Reading a Binder Interface: Changes to a Minibinder Against a YceI-like Protein

The target is a lipid/polyisoprenoid-binding YceI-like domain-containing protein from Mycolicibacterium thermoresistibile.

Target sequence: MTAPDLTDDPQLVGGYHLIASRSRITFTARSIWGLLPVRGHFAEVTGTGELSADGRVSGALRIEVASLRTGMGRRDEHLRSADFFDAQRFRHIDVAVTGLRREAPQRNAMHLSLRVKDVVNDLSVPVDVSVSPPDTVQISTAVTIDRTRFGVPYNRFGFVVNEVDLTADLSFRRTPR

Starting minibinder, the first reference: MDGLTREERMEYFRRMMREWLKNPDAAQELFFNVEFGLTLEEFRELLEAFEDDPRVRKILELEDKHA

Backbone model:
Amino acid sequence: MTAPDLTDDPQLVGGYHLIASRSRITFTARSIWGLLPVRGHFAEVTGTGELSADGRVSGALRIEVASLRTGMGRRDEHLRSADFFDAQRFRHIDVAVTGLRREAPQRNAMHLSLRVKDVVNDLSVPVDVSVSPPDTVQISTAVTIDRTRFGVPYNRFGFVVNEVDLTADLSFRRTPR
Amino acid sequence: MDGLTREERMEYFRRMMREWLKNPDAAQELFFNVEFGLTLEEFRELLEAFEDDPRVRKILELEDKHA
């Protein structure tokens, strides 16, 4: 049983666009000293990708910060405020994909930069890549980040654990000719 | 909670605690209101009023580790 290797199939060379309706980006933070999970997602995301003939992978995602939803409107407004994401000033979270490396037959690492507010960090994240013929690629990942490294240090009473669990399930369609 | 005395505010939070203890789905609203509506001292006072419940004792233990 092997996952397809995206970089070895010349029929997959080309440009890609995110299928937003088939994609989901979620986050889980923990409050009350770890006891209370706070889950949300971003409802508006766009993206592109490119697989070159020499096997190089690049891409970009743009996430509308104001599209965050946690299921509680008052929390959503607080997260958009200057205490947290400051969405009026920093409208987007941006991802730039700089490479994809196969580390083992079923293990890939995606190299990317992540901008939250005015802070950029380089990351290497494990990804699962699958192909749905004839023209669709799915990318799935789960990663834990430290929110204080992105200028999101809000923490009344020390309630909020620094680690945030992120998941992304993204579908891209290859652009015809 | 504008316009409420301290005791009226604390009684409101005690009612919310009782609701959470009957219905775990109330946790998100309770703890959001705690975070923005109480001091840490008031939160501890609230927890101590319900310390017989094991879920509340767990929070008191976590607070002691961070105090």

Structures and outcomes here are all computed, not measured: a structure prediction model's score for the interface settles each outcome, and no assay stands behind any of them.

Trial 1. Could you describe how the variant F31Y + F32D + F43S fares against the target compared with the reference? F31 and F32 sit on the binder's helix 2, and F43 sits on helix 3.

Prediction: It fares far worse, and the reference stays as it is. In the reference, F31 packs on the target's I32 and L36, F32 lies against M72, R74 and R75, and F43 packs on W33 and F159. The model cannot place the variant reliably, so there are no new contacts to read. A likely reason is that the changes put polar or charged groups where three greasy rings were buried, though the trial cannot say which change does the harm.

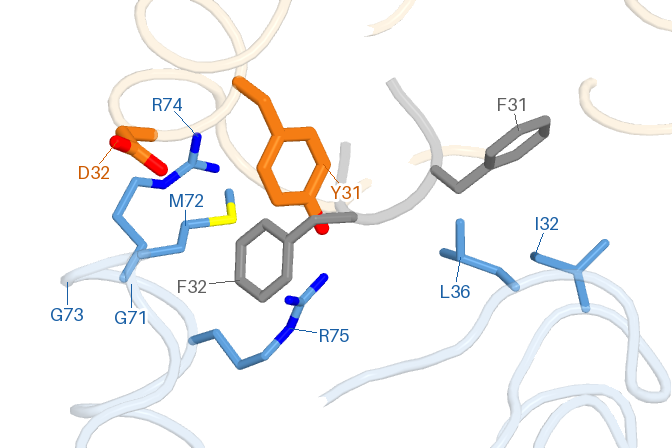
F31Y and F32D laid onto the earlier design's pose, near the target's I32, L36, M72, R74 and R75; the old side chains are gray, the new ones orange and the target's residues blue. Only one of the repeated predictions is pictured each time, with dashes for its possible hydrogen bonds; the description keeps to bonds found in a majority of the models.

Trial 2. Give me a call on E63D, a change on the binder's helix 4: keep, cut, or indifferent?

Prediction: Indifferent; binding is predicted to be flat, so the reference is not replaced. E63 packs on the target's W33, and D63 does the same. Nearby, the binder's K58 and L62 pick up contact with the target's L35. The change shortens the side chain but keeps its negative charge, which may be why so little shifts.

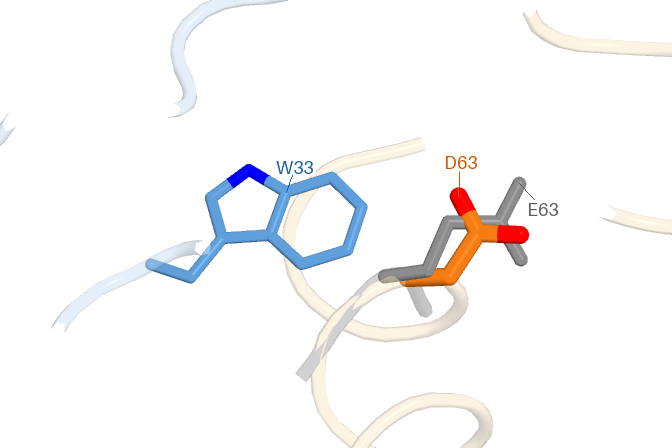
E63D beside the target's W33.

Trial 3. Is it correct to say that the E63H variant outperforms the reference in binding the target? The position is the same one on helix 4.

Prediction: Correct; it is expected to outperform the reference, and H63 is carried forward. H63 still packs on the target's W33. K58 and L62 gain contact with L35 while I59 loses it. Much the same contacts appear with D63, which is flat, so the contact list alone does not explain the gain. One inference is that histidine's aromatic ring suits the tryptophan better than an acid does.

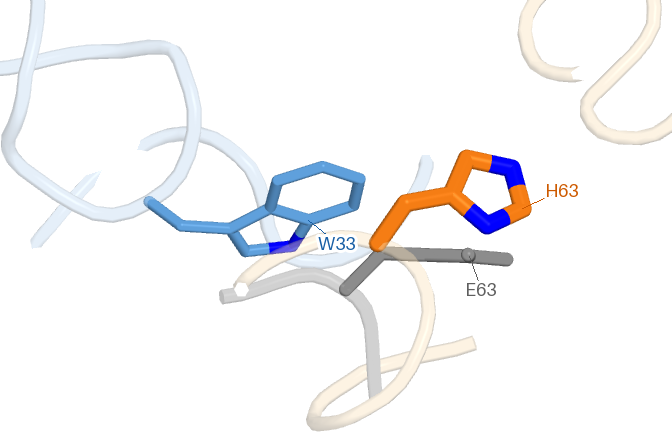
E63H beside the target's W33.

Trial 4. Would you expect F32H + E35A, both on helix 2, to destabilise the binder–target complex?

Prediction: Yes, the complex is likely destabilised, and by a large margin; the reference keeps its place. Before the change, F32 packs on the target's M72, R74, R75 and H78. E35 hydrogen-bonds to Y154, packs on Y154 and F159, and makes a hydrogen bond to R156 through its own backbone. The variant has no trustworthy placement at the site. Alanine cannot make the side-chain hydrogen bond to Y154, which probably contributes, but the two changes are not separated here.

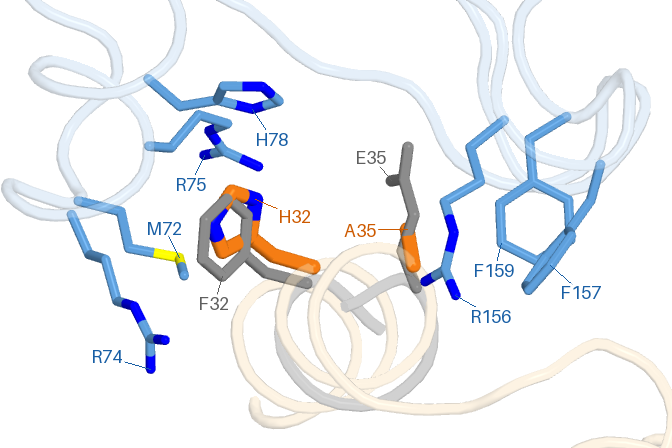
E35A and F32H, with the target's M72, R74, R75, H78, R156, F157 and F159.

Trial 5. How, does E29M + F43Y + L62D fare against the target compared with the reference? The changes fall on helices 2, 3 and 4 in turn.

Prediction: It fares far worse, so none of the three is kept. E29 only grazes the target's M72, whereas F43 packs on W33 and F159, and L62 packs on W33 and L35. The model finds no dependable pose for the variant. Putting a charged aspartate in place of a leucine among hydrophobic neighbours is a plausible cause, but the blame cannot be assigned within the group.

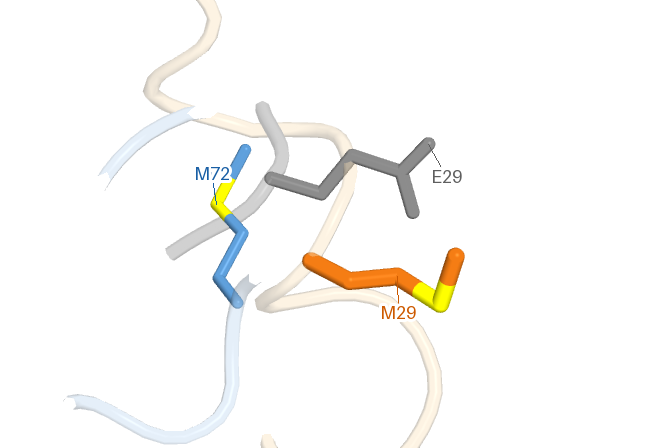
E29M laid onto the earlier design's pose, near the target's M72.

Trial 6. Give me a call on E29L + F36M + L40I, two changes on helix 2 and one on helix 3: keep, cut, or indifferent?

Prediction: Cut; binding is predicted to worsen greatly, and the reference is unchanged. F36 packs on the target's H78 and Y154, L40 packs on W33 and F157, and E29 has only a marginal touch on M72. No reliable arrangement of the variant emerges. All three new side chains are hydrophobic, so lost greasiness is not an obvious answer. F36M does remove an aromatic ring, but whether that matters most is unknown.

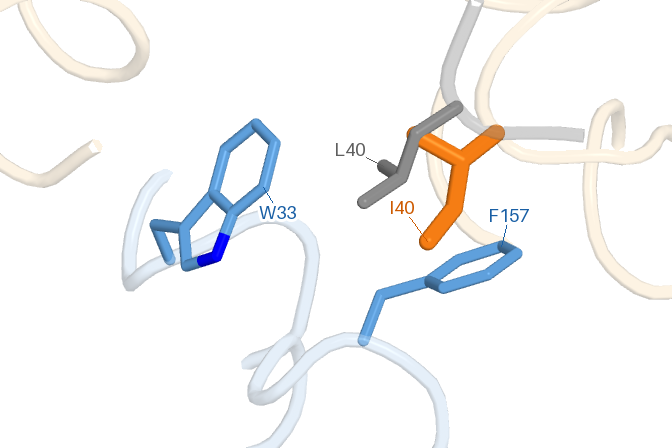
L40I laid onto the earlier design's pose, near the target's W33 and F157.

Trial 7. Is it correct to say that the Q28F variant, changed at one position on helix 2, outperforms the reference in binding the target?

Prediction: Incorrect; it is expected to underperform by a wide margin, and Q28 stays. Q28 packs on the target's L36, and its side chain hydrogen-bonds to R75 and to the backbone of P37. With phenylalanine, the model gives no pose worth trusting. As this is a single change, the loss belongs to it. The phenylalanine side chain cannot form hydrogen bonds like these, which probably explains much of the fall.

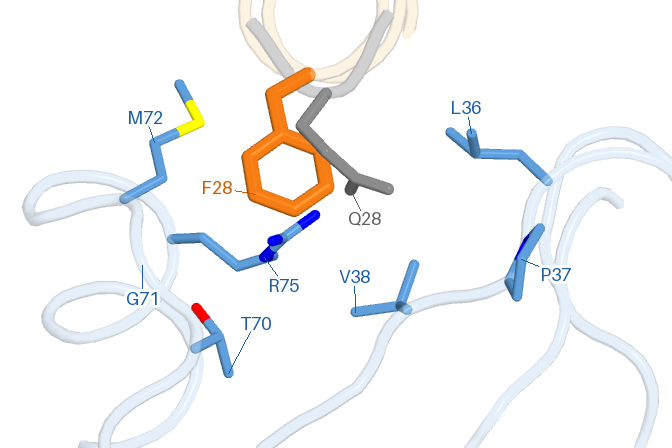
Q28F, with the target's L36, P37, V38, M72 and R75 among the residues drawn.

Trial 8. Would you expect Q28H + L40F, on helices 2 and 3, to destabilise the binder–target complex?

Prediction: No, the complex is likely stabilised, and both changes enter the reference. H28 keeps the hydrogen bond to the target's R75 and packs on L36, V38 and R75, but gives up the one to the backbone of P37. F40 packs on W33 and F157, as L40 did. F31 loses its contact with L36. Histidine can be both polar and aromatic, and phenylalanine offers a ring to two aromatic neighbours; either could be the source of the gain, since the changes arrive together.

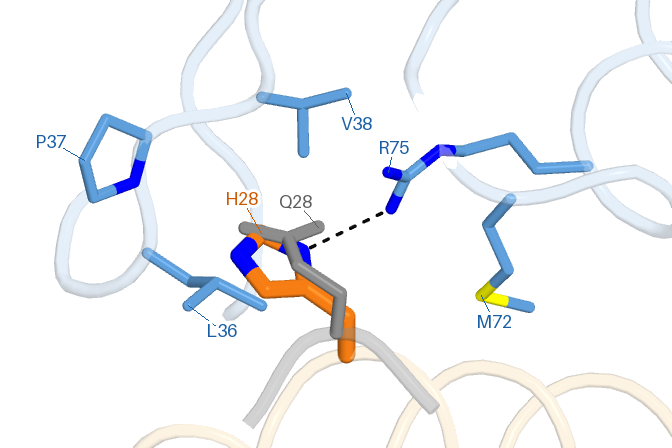
Q28H, with the target's L36, P37, V38, M72 and R75.

Trial 9. How does the H66N variant, changed near the end of helix 4, fare against the target compared with the reference?

Prediction: It fares about equally, so the reference remains. H66 packs on the target's W33, and N66 does too. Both side chains are polar and uncharged or nearly so, which may be why the swap costs little at this position.

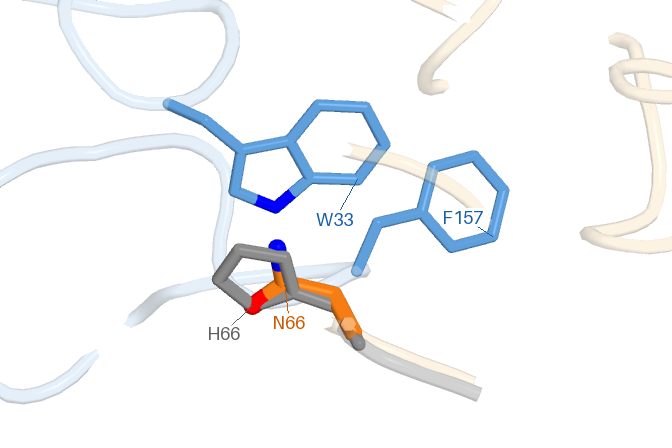
H66N, with the target's W33 and F157.

Trial 10. Give me a call on A27L, on helix 2: keep, cut, or indifferent?

Prediction: Cut; binding is predicted to worsen, and A27 stays. The alanine has only slight contact with the target's L36, while L27 packs on it properly. The extra contact therefore does not bring a better result, and the contacts do not say why. Leucine's greater bulk may crowd a close-fitting spot, but that is only an inference.

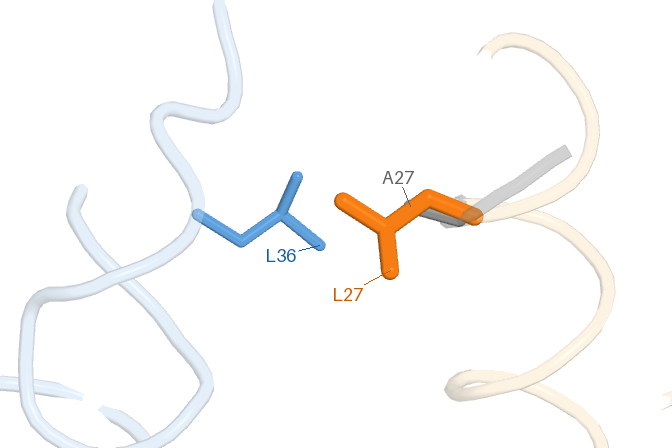
A27L beside the target's L36.

Trial 11. Is it correct to say that A27F + L38F + H66E outperforms the reference in binding the target? A27 is on helix 2, L38 in the loop after it, and H66 on helix 4.

Prediction: Incorrect; it is expected to underperform badly, and the reference holds. A27 lightly meets the target's L36, L38 hydrogen-bonds to R156 through its backbone, and H66 packs on W33. The variant's pose is too uncertain to interpret. Phenylalanine at 27 is bulkier still than the leucine of trial 10, so crowding may play a part, but the other two changes could matter as well.

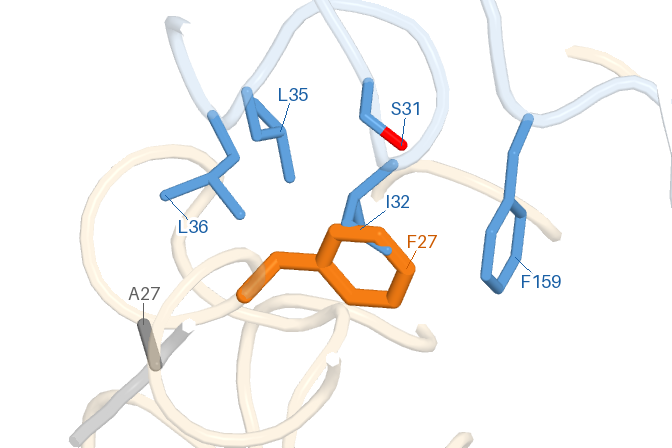
A27F laid onto the earlier design's pose, near the target's S31, I32, L35, L36 and F159.

Trial 12. Would you expect F31N, a single change on helix 2, to destabilise the binder–target complex?

Prediction: Yes, the complex is likely strongly destabilised, so F31 is retained. In the current reference F31 packs on the target's I32. With asparagine there, the model no longer settles on a believable pose. The change trades a large hydrophobic ring for a small polar group next to an isoleucine, a poor match that probably accounts for the loss.

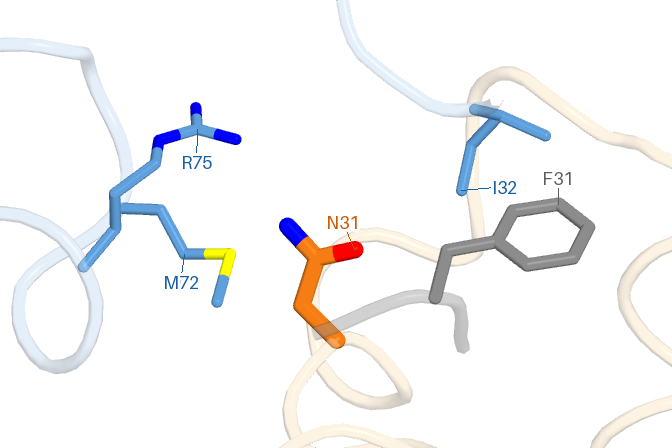
F31N laid onto the earlier design's pose, near the target's I32, M72 and R75.

Trial 13. How would you describe, briefly, the way N33D + L62K fares against the target compared with the reference? The first change is on helix 2, the second on helix 4.

Prediction: It fares far worse, and neither change is adopted. The binder's N33 hydrogen-bonds to the target's R74, and L62 packs on the target's W33 and L35. No secure pose is found for the variant. An aspartate facing an arginine is a sensible charge pairing, so the lysine replacing a hydrophobic leucine looks the more suspect, though this trial alone cannot prove it.

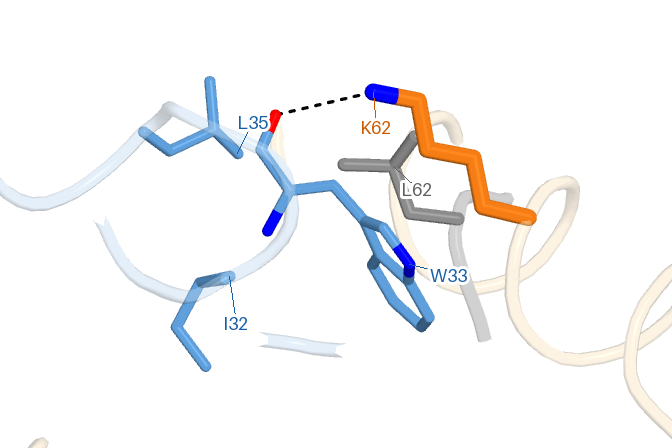
L62K, with the target's I32, W33 and L35.

Trial 14. Give me a call on L62K + H66N, both on helix 4: keep, cut, or indifferent?

Prediction: Cut; binding is predicted to worsen, and the reference stands. K62 still packs on the target's W33 and L35, and its side chain gains a hydrogen bond to the backbone of W33. N66 packs on W33 as H66 did. Since H66N alone is flat against this same reference, L62K is the likelier cause. Burying a charged group near hydrophobic residues may cost more than the new hydrogen bond returns.

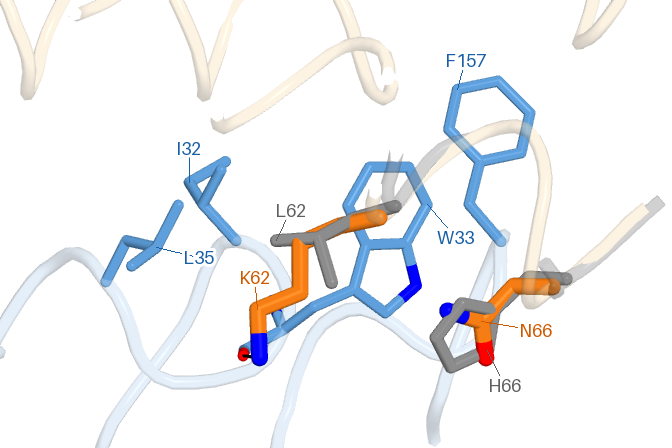
L62K and H66N, with the target's I32, W33, L35 and F157.

Trial 15. Is it correct to say that N33D + E35N + F36Q, all on helix 2, outperforms the reference in binding the target?

Prediction: Correct; it is expected to outperform the reference, and all three changes are carried forward. D33 forms a salt bridge with the target's R74, where N33 had a hydrogen bond. N35 keeps the hydrogen bond to Y154 and the backbone one to R156, and its side chain adds another to the backbone of R156. Q36 gives up packing on H78 and Y154 for a hydrogen bond to Y154. Opposite charges at D33 and R74 offer a plausible reason, but the credit is shared.

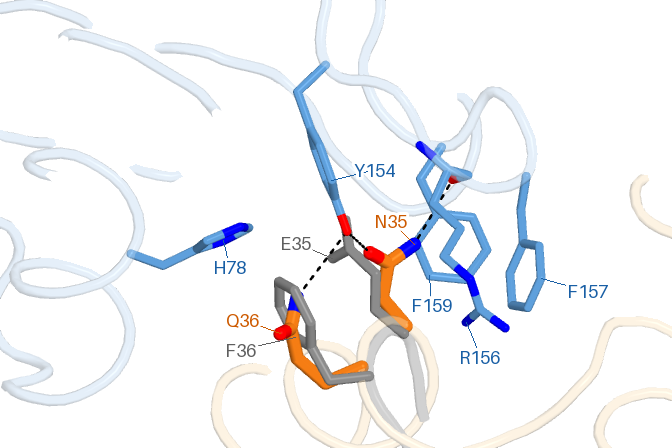
E35N and F36Q, with the target's H78, Y154, R156, F157 and F159.

Trial 16. Would you expect L62Y, a lone change on helix 4, to destabilise the binder–target complex?

Prediction: Yes, the complex is likely destabilised, and heavily; L62 remains. It packs on the target's W33 and L35, and the model loses confidence in the whole arrangement once tyrosine replaces it. Tyrosine is larger and carries a polar hydroxyl, so either its size or its polarity may be at odds with this hydrophobic spot.

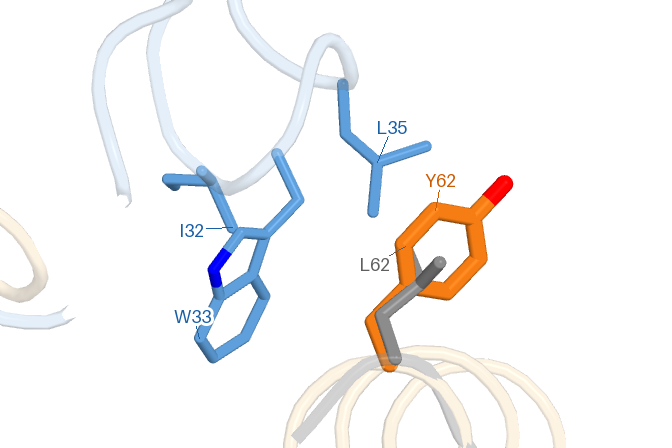
L62Y, with the target's I32, W33 and L35.

Trial 17. How does A27S + D33F + L38I fare against the target compared with the reference? Two changes are on helix 2 and the third is in the loop after it.

Prediction: It fares far worse, and the reference is kept. A27 packs on the target's L36, D33 holds its salt bridge with R74, and L38 hydrogen-bonds to R156 through its backbone. The variant cannot be positioned with any assurance. Phenylalanine has no charge to pair with the arginine, a likely contributor, although the other changes are not ruled out.

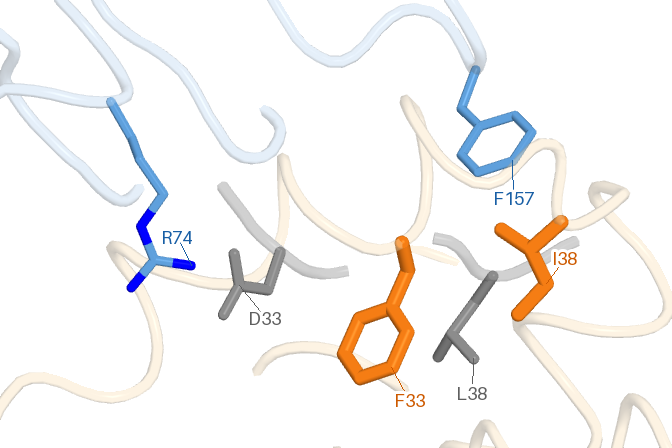
L38I and D33F, with the target's R74 and F157.

Trial 18. Give me a call on E29M + T39W + L62W, on helix 2, the following loop and helix 4: keep, cut, or indifferent?

Prediction: Cut; binding is predicted to worsen greatly, and the reference does not move. E29 packs on the target's M72, T39 has a faint contact with R156 and F157, and L62 packs on W33 and L35. The model offers no firm pose for the variant. Two tryptophans add considerable bulk, which may not fit, but the trial does not show which change is decisive.

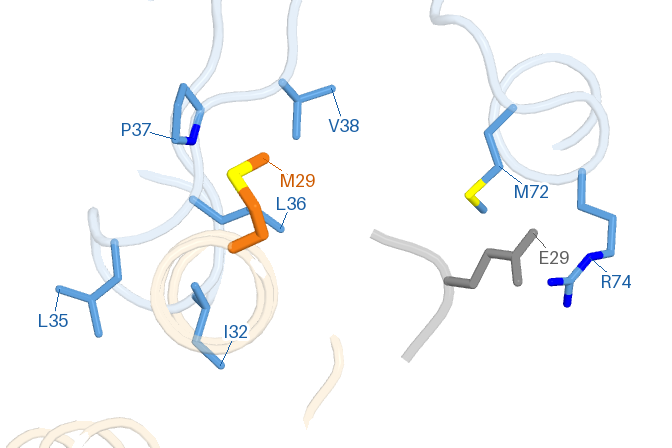
E29M laid onto the earlier design's pose, with the target's L36, M72 and R74 among the residues drawn.

The best design overall is the one from trial 15, which carries Q28H, N33D, E35N, F36Q, L40F and E63H. It is predicted to be far better than the starting design.

Final design: MDGLTREERMEYFRRMMREWLKNPDAAHELFFDVNQGLTFEEFRELLEAFEDDPRVRKILELHDKHA

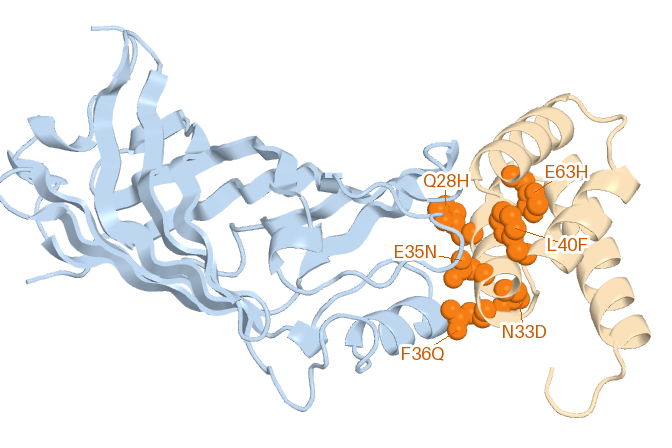
The whole final complex, with the target pale blue, the binder pale orange and the side chains that differ from the start shown as orange spheres.

What does this target want from a binder? The predictions favor a hydrophobic core flanked by polar contacts. On the binder, F31 should stay a large hydrophobic ring against the target's I32: asparagine alone is heavily penalised. L62, facing W33 and L35, should stay leucine. Tyrosine fails there by itself, and aspartate, lysine and tryptophan appear only in losing variants. F32 and F43 are best left as they are, though their changes were only tried in company.

Along helix 2, position 28 favors a side chain that can hydrogen-bond to R75; histidine sits in a winning pair, while phenylalanine alone fails. Position 33 suits an acid facing R74, with the caution that N33D also appears in a losing pair with L62K. N35 and Q36 suit the polar stretch around Y154 and R156, but their gain is shared with D33. Position 27 favors a small residue, as leucine there is worse despite touching more of L36.

Around W33, histidine at 63 is favored and phenylalanine at 40 is promising, while 66 accepts histidine or asparagine alike. The main things to avoid are charge or extra bulk at 62, lost hydrogen-bonding ability at 28, and the assumption that more contact always means a better design.